# A nanobody interface with a nuclear transport factor 2 family protein

The target is a bacterial protein of the nuclear transport factor 2 family.

Target sequence: MLTSDNLATDLIQHDPEIADGIASLRAALNEAQNGAPRIAHQKLHRVLAEGNFALCMIEGRRDGQHAGLFSLFRLADGKIVEHWTTCTPIPPRNEWKNDNGKF

Starting nanobody, numbered sequentially along the chain: QVQLVESGGGLVQAGGSLRLSCAASGFIENIIQMGWYRQAPGKEREFVAAIYPRVGSTYYADSVKGRFTISRDNAKNTVYLQMNSLKPEDTAVYYCAVIRLDLTYGIRLYSYWGQGTQVTVSS

Co-folded model of the target and the binder:
């Protein structure tokens, strides 16, 4: 368990399905659906960074669907203080119009 | 668990140099950022420098730009802080920190901290 600050919120959330705070992010990541995590991260493909912002391109599953999860984090004092994510499905391989994938 | 081992602190005269090291071991997969923070007596801990080991990009607090350089050795999971032109106000305990993405139970960004190494800059 990460120690949170005594501020009104310790993480500003931009995913409309998740409330502010590191505890809410953890709860969303621990949420189960049909006996499996609702959001599962399987592989970190790339990190891009500028200053205290890091963009992580993550392969995983959301609601049982194979997906690309592109998460942007603002970092301060060794902590995650702001979070954005965009999740898009990865279709079956036979539907791809290129060989490059989402990563 | 990530274990961080800091070294290289000490006493140095103003204008001098020191090189700090921080080696990470344990569950070191998917480290996103490694960095240095410092805390002087009676002051809040403040950011010094960070590196993103997968991409190599770096950034620095304004107070150390041009004097400090963070670098990496990815084969050893180690970062270095080269501190040049040291000033008495650089006196602090220096902490290494990492931010890691834990893929086992979904995304969990964890911060891990070392125990710190003292840097003392005498005038």
């Amino acid at each position: 368990m990460l120690t949170s600050d005594n501020l009104a919120t310790d993480l500003i959330q931009h995913d409309p399905e998740i409330a502010d705070g590191i505890a809410s992010l953890r709860a969303a990541l621990n949420e189960a659906q049909n006996g499996a995590p609702r959001i599962a991260h399987q592989k970190l493909h790339r990190v891009l960074a500028e200053g205290n912002f890091a963009l992580c391109m993550i392969e995983g599953r959301r609601d049982g669907q194979h997906a690309g999860l592109f998460s942007l984090f603002r970092l301060a004092d060794g902590k995650i203080v702001e979070h954005w994510t965009t999740c898009t499905p990865i279709p079956p391989r036979n539907e791809w119009k290129n060989d490059n994938g989402k990563f | 668990q990530v274990q961080l081992v800091e070294s290289g602190g000490g006493l140095v005269q103003a204008g001098g140099s020191l090189r700090l090291s921080c080696a990470a071991s344990g569950f070191i997969e998917n480290i996103i950022q490694m960095g240095w923070y410092r805390q002087a007596p009676g002051k809040e801990r403040e950011f010094v420098a960070a590196i993103y080991p997968r991409v190599g990009s770096t950034y620095y607090a304004d107070s150390v730009k041009g004097r400090f350089t963070i670098s990496r050795d990815n084969a050893k999971n180690t970062v270095y802080l080269q501190m040049n032109s040291l000033k008495p106000e650089d006196t602090a305990v220096y902490y290494c920190a990492v931010i890691r993405l834990d893929l086992t139970y979904g995304i969990r960004l964890y911060s891990y901290w070392g125990q710190g190494t003292q840097v003392t800059v005498s005038s």

All structures and binding effects described here are computed predictions, not measurements.

## CDR2 beside the target's Val47

The first trial puts lysine in place of the binder's Arg54, and the variant is expected to be a weaker binder than the starting design, which remains the template. Arginine touches the target's Leu44 and Val47 and hydrogen-bonds to the Leu44 backbone. Lysine keeps only the Val47 contact. Although the binder's Ser57 gains a hydrogen bond to the backbone of target Ala49, positive charge alone does not seem to replace arginine's reach.

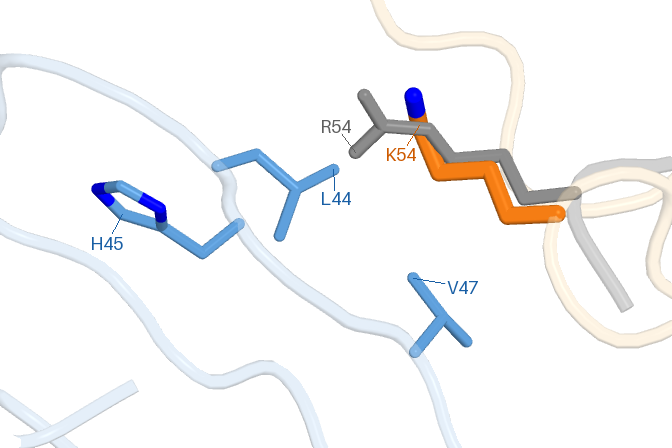
Lysine (orange) in place of Arg54 (gray), with target Leu44, His45 and Val47 in blue. Each close-up shows one of several predicted models, with close polar atoms joined by dashes; only those that persist from model to model count as bonds in the text.

Leucine in place of the neighboring Val55 gives what is expected to be a much weaker binder. Valine only grazes the target's Val47, Leu48 and Ala49. The leucine variant cannot be positioned reliably on the target, so crowding by the longer side chain is only a possibility.

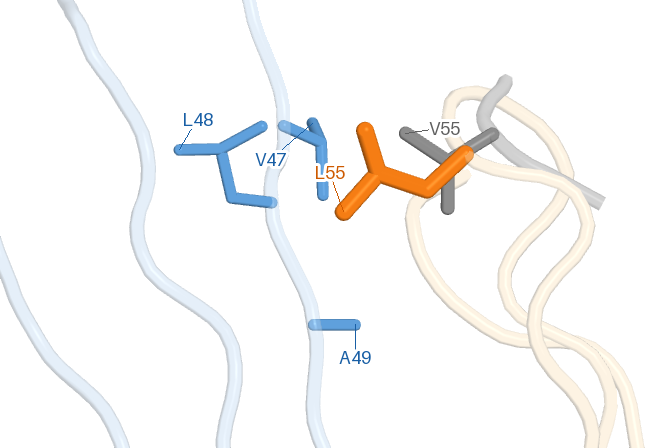
Leucine in place of Val55, overlaid on the template's pose, with target Val47, Leu48 and Ala49.

## The base of CDR3 and the CDR1 loop

With glycine in place of Arg100 in CDR3, the design is expected to be a stronger binder and becomes the template. Neither residue makes a lasting contact with the target. Elsewhere, the binder's Val55, Ile99 and Leu109 gain contacts with target Leu48, Lys79 and Leu25, respectively. Removing a large charged side chain may let the loop settle more closely.

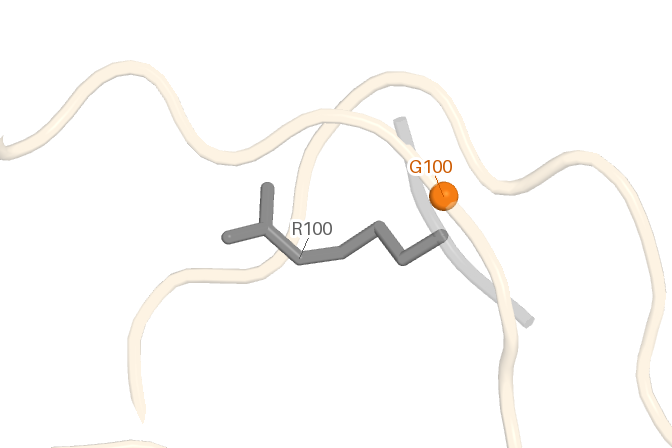
Glycine in place of Arg100, with no target residue near enough to be drawn.

A much weaker binder is expected from valine in place of the nanobody's Asn30, in CDR1. Asparagine rests against the target's Leu44. Valine might seem a natural partner for leucine, but no dependable binding arrangement emerges, and the contacts offer no explanation.

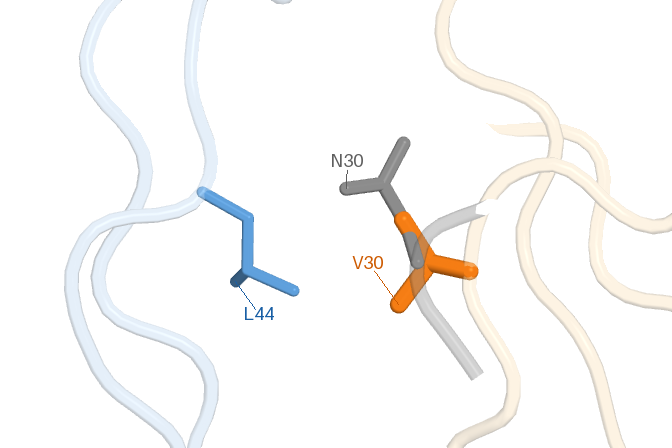
Valine in place of the binder's Asn30, with target Leu44.

Histidine in place of Ile99 is also expected to make a much weaker binder. The binder's isoleucine lies against target Leu75, Gly78, Lys79 and Ile80. A polar ring may suit this largely nonpolar patch poorly, although the variant's placement is too uncertain to show it.

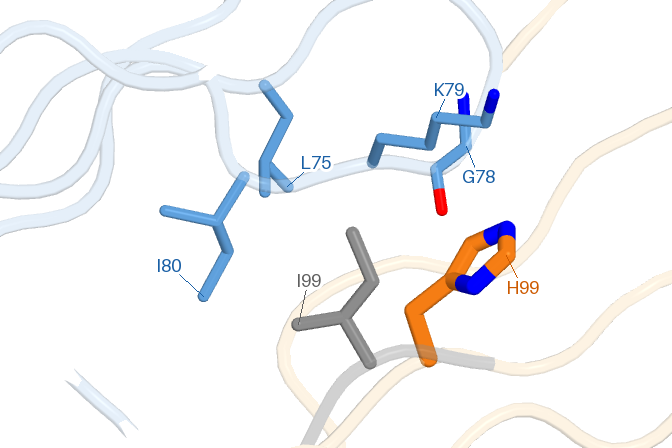
Histidine in place of Ile99, with target Leu75, Gly78, Lys79 and Ile80.

Alanine in place of the binder's Asn30 leaves the predicted binding about the same, and the template is retained. Alanine still touches target Leu44, though the binder's Val55 loses its contact with target Leu48. The asparagine amide appears dispensable.

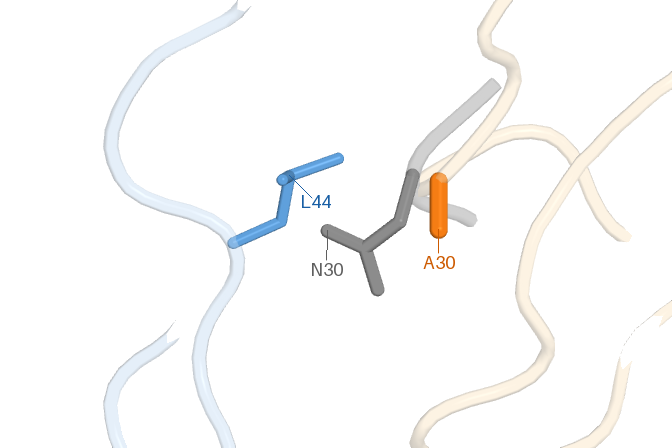
Alanine in place of the binder's Asn30, with target Leu44.

With proline in place of the same Asn30, the variant is again expected to bind about as well as the template and is not adopted. Its contacts change just as they do with alanine. Of the residues tried here, only valine branches at the beta carbon, which suggests that its difficulty lies in shape more than hydrophobicity.

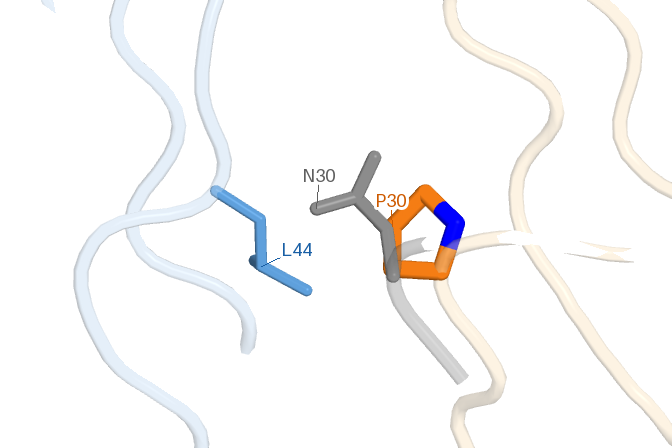
Proline in place of the binder's Asn30, with target Leu44.

## The surface around the target's Leu75

Isoleucine in place of Tyr52, in CDR2, is expected to yield a weaker binder. Tyrosine spans the target's Ala49, Ala54 and Leu75 and hydrogen-bonds to the Gly51 backbone. Isoleucine, shorter and without a hydroxyl, reaches only Leu75. Nearby contacts rearrange, with the binder's Gln33 moving from target Leu75 to a hydrogen bond with the Gly78 backbone, but this apparently does not compensate.

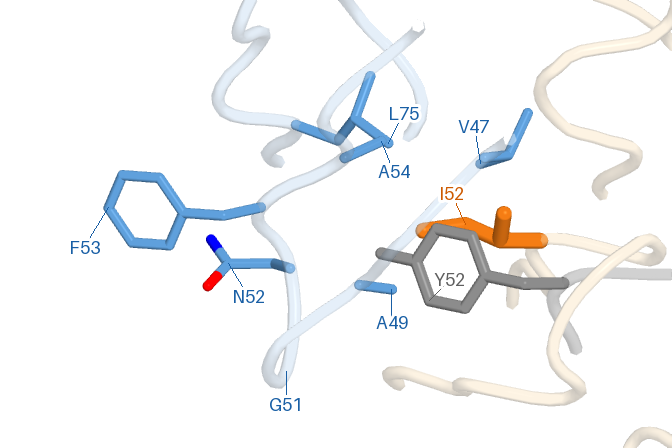
Isoleucine in place of Tyr52, with target residues including Ala49, Gly51, Ala54 and Leu75.

The trial of leucine in place of Ile99 likewise gives a design expected to be a weaker binder. Leucine keeps the contact with target Leu75 but loses Gly78, Lys79 and Ile80, while the binder's Ile32, Tyr37 and Tyr52 also give up contacts. Since the two residues are isomers, the position of the branch probably matters to the fit.

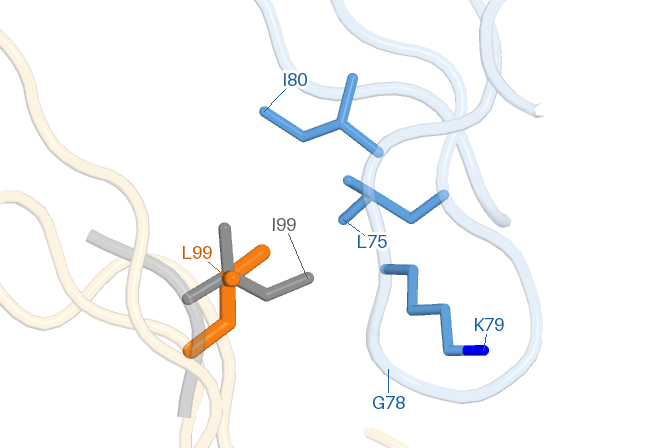
Leucine in place of Ile99, with target Leu75, Gly78, Lys79 and Ile80.

## CDR3 beside the target's His41

Predicted binding is essentially unchanged with leucine in place of Ile107, so the template stands. Isoleucine touches the target's His41, and leucine touches both His41 and Leu29. The added nonpolar contact brings no evident benefit.

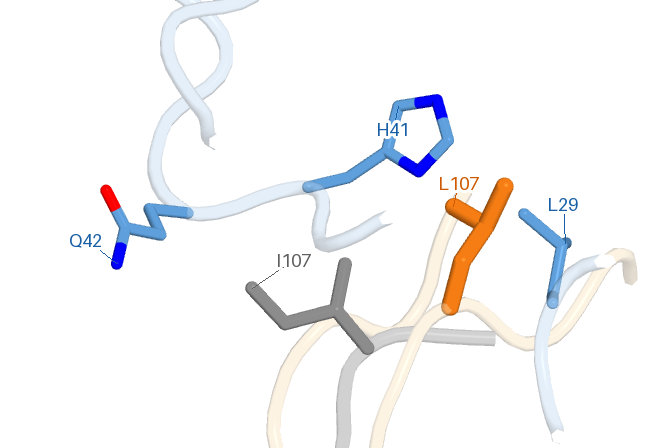
Leucine in place of Ile107, with target Leu29, His41 and Gln42.

Tyrosine in place of Gly106 produces what is expected to be a stronger binder, and this becomes the template. Glycine has no persistent contact, whereas tyrosine reaches the target's Asn30, at the end of a helix, and Pro37 in the following loop. Aromatic rings often sit well against proline, and covering this unused surface plausibly explains the gain.

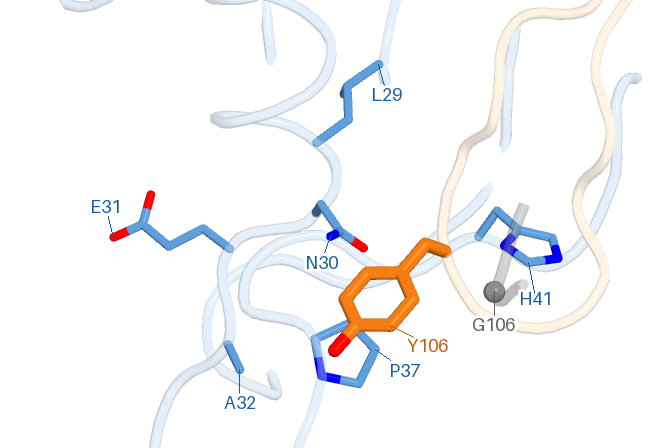
Tyrosine in place of Gly106, with target residues including Leu29, Asn30, Pro37 and His41.

Threonine in place of Leu103 is expected to make neither a stronger nor a weaker binder, and it is not carried forward. Leucine lies against target His41 and Lys43, and threonine against His41 and Gln42. This polar stretch of strand seems to accept either side chain.

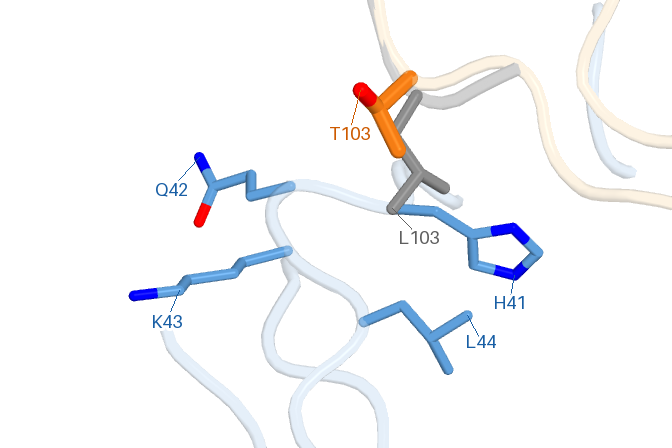
Threonine in place of Leu103, with target His41, Gln42, Lys43 and Leu44.

With threonine in place of Ile107, the design is expected to be a much stronger binder and takes over as the template. In the preceding template, isoleucine touches target Leu29 and His41. Threonine keeps both contacts and adds hydrogen bonds to the backbone and side chain of His41. These probably account for much of the gain, since neither isoleucine nor leucine has a hydroxyl to offer.

Elsewhere, the binder's Ile32 reaches target Phe73 and its Tyr105 hydrogen-bonds to the backbone of target Gly35, while CDR2 loses some contacts.

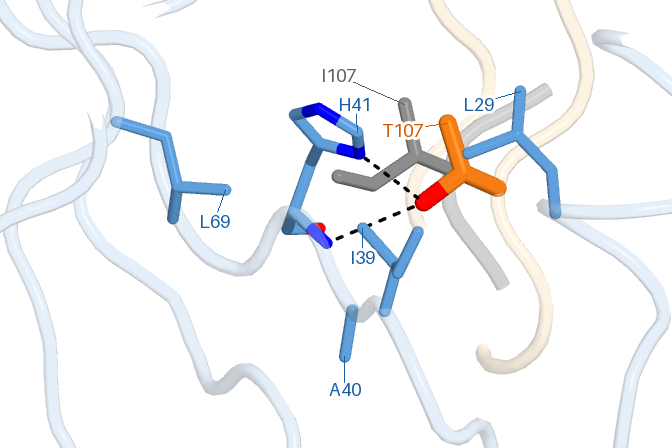
Threonine in place of Ile107, with target residues including Leu29, Ile39, Ala40 and His41.

## The target's Gly51 and Gly78 loops

Tryptophan in place of Tyr52 is expected to give a much weaker binder. The larger ring keeps the contacts with target Ala49 and Ala54 and extends over Gly51, Asn52, Phe53 and Leu75. However, the hydrogen bond to the Gly51 backbone disappears, and the binder's Ile32 leaves target Phe73. Both isoleucine and tryptophan lose that bond, suggesting that tyrosine's hydroxyl and fit matter more than the area covered.

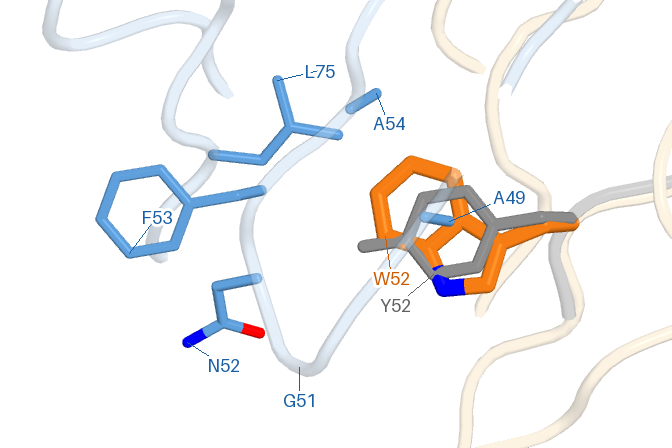
Tryptophan in place of Tyr52, with target Ala49, Gly51, Asn52, Phe53, Ala54 and Leu75.

Little change in binding is expected from arginine in place of Tyr59, and the template keeps its tyrosine. Both residues lie against the target's Gly51 and Asn52, and the binder's Val55 regains contacts with target Val47 and Leu48. An aromatic ring does not appear essential here.

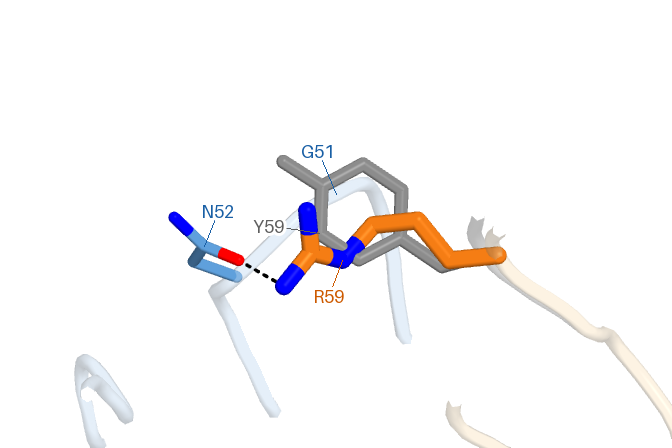
Arginine in place of Tyr59, with target Gly51 and Asn52.

Serine in place of Ile99 results in a variant expected to be a weaker binder. Serine hydrogen-bonds to the backbone of target Gly78 but gives up isoleucine's close fit against Leu75, Gly78, Lys79 and Ile80. The binder's Leu109 also shifts from target Ile80 to Phe73. The new bond seems a poor exchange for the lost nonpolar contact.

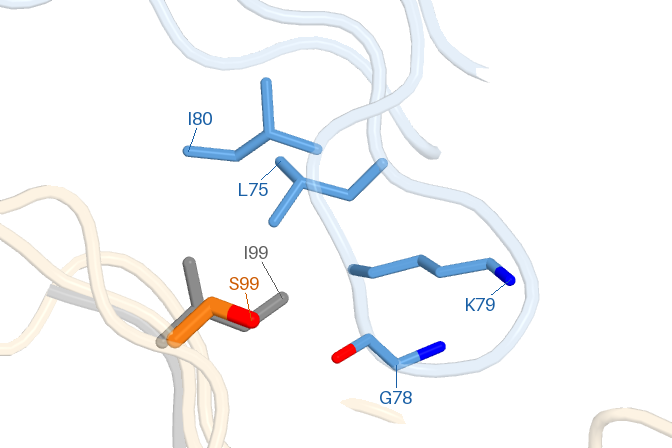
Serine in place of Ile99, with target Leu75, Gly78, Lys79 and Ile80.

## The interface as a whole

The best design carries glycine in place of Arg100, tyrosine in place of Gly106 and threonine in place of Ile107. It is expected to be a much stronger binder than the starting nanobody, and its interface is predicted with confidence.

Final sequence: QVQLVESGGGLVQAGGSLRLSCAASGFIENIIQMGWYRQAPGKEREFVAAIYPRVGSTYYADSVKGRFTISRDNAKNTVYLQMNSLKPEDTAVYYCAVIGLDLTYYTRLYSYWGQGTQVTVSS

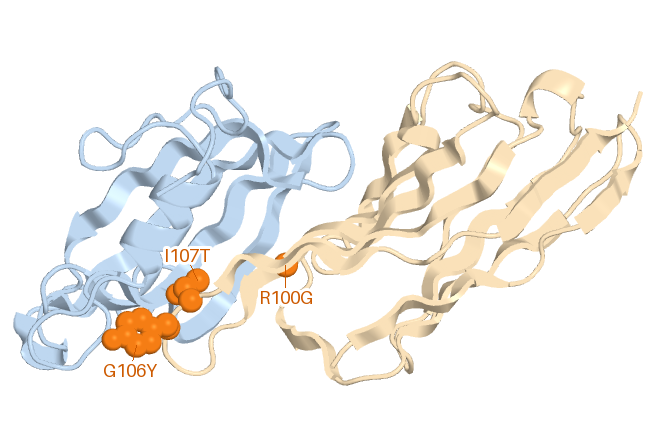
The final complex, with the target in pale blue, the binder in pale orange and the changed side chains as orange spheres.

In CDR3, the predictions favor a small hydroxyl-bearing residue at 107 to hydrogen-bond with target His41, an aromatic ring at 106 against target Asn30 and Pro37, and glycine over arginine at 100. At 99 they favor isoleucine against the target's Leu75 and Ile80. In CDR2, they favor Tyr52 and Arg54, which bond to the backbones of target Gly51 and Leu44, respectively.

Other modelled contacts are untested by replacement. The binder's Leu109 meets target Leu25, Leu29 and Ile80. Its Tyr37, Ser111 and Trp113 gather around the target's Asp77–Gly78 loop, where the binder's Arg45 forms a salt bridge with Asp77.

Binder positions 59 and 103 tolerate the replacements tried, and position 30 accepts alanine or proline. The predictions argue against valine at 30, isoleucine or tryptophan at 52, lysine at 54, leucine at 55, and histidine, leucine or serine at 99. Overall, they favor closely fitted side chains, with hydrogen bonds that add to nonpolar contact without displacing it.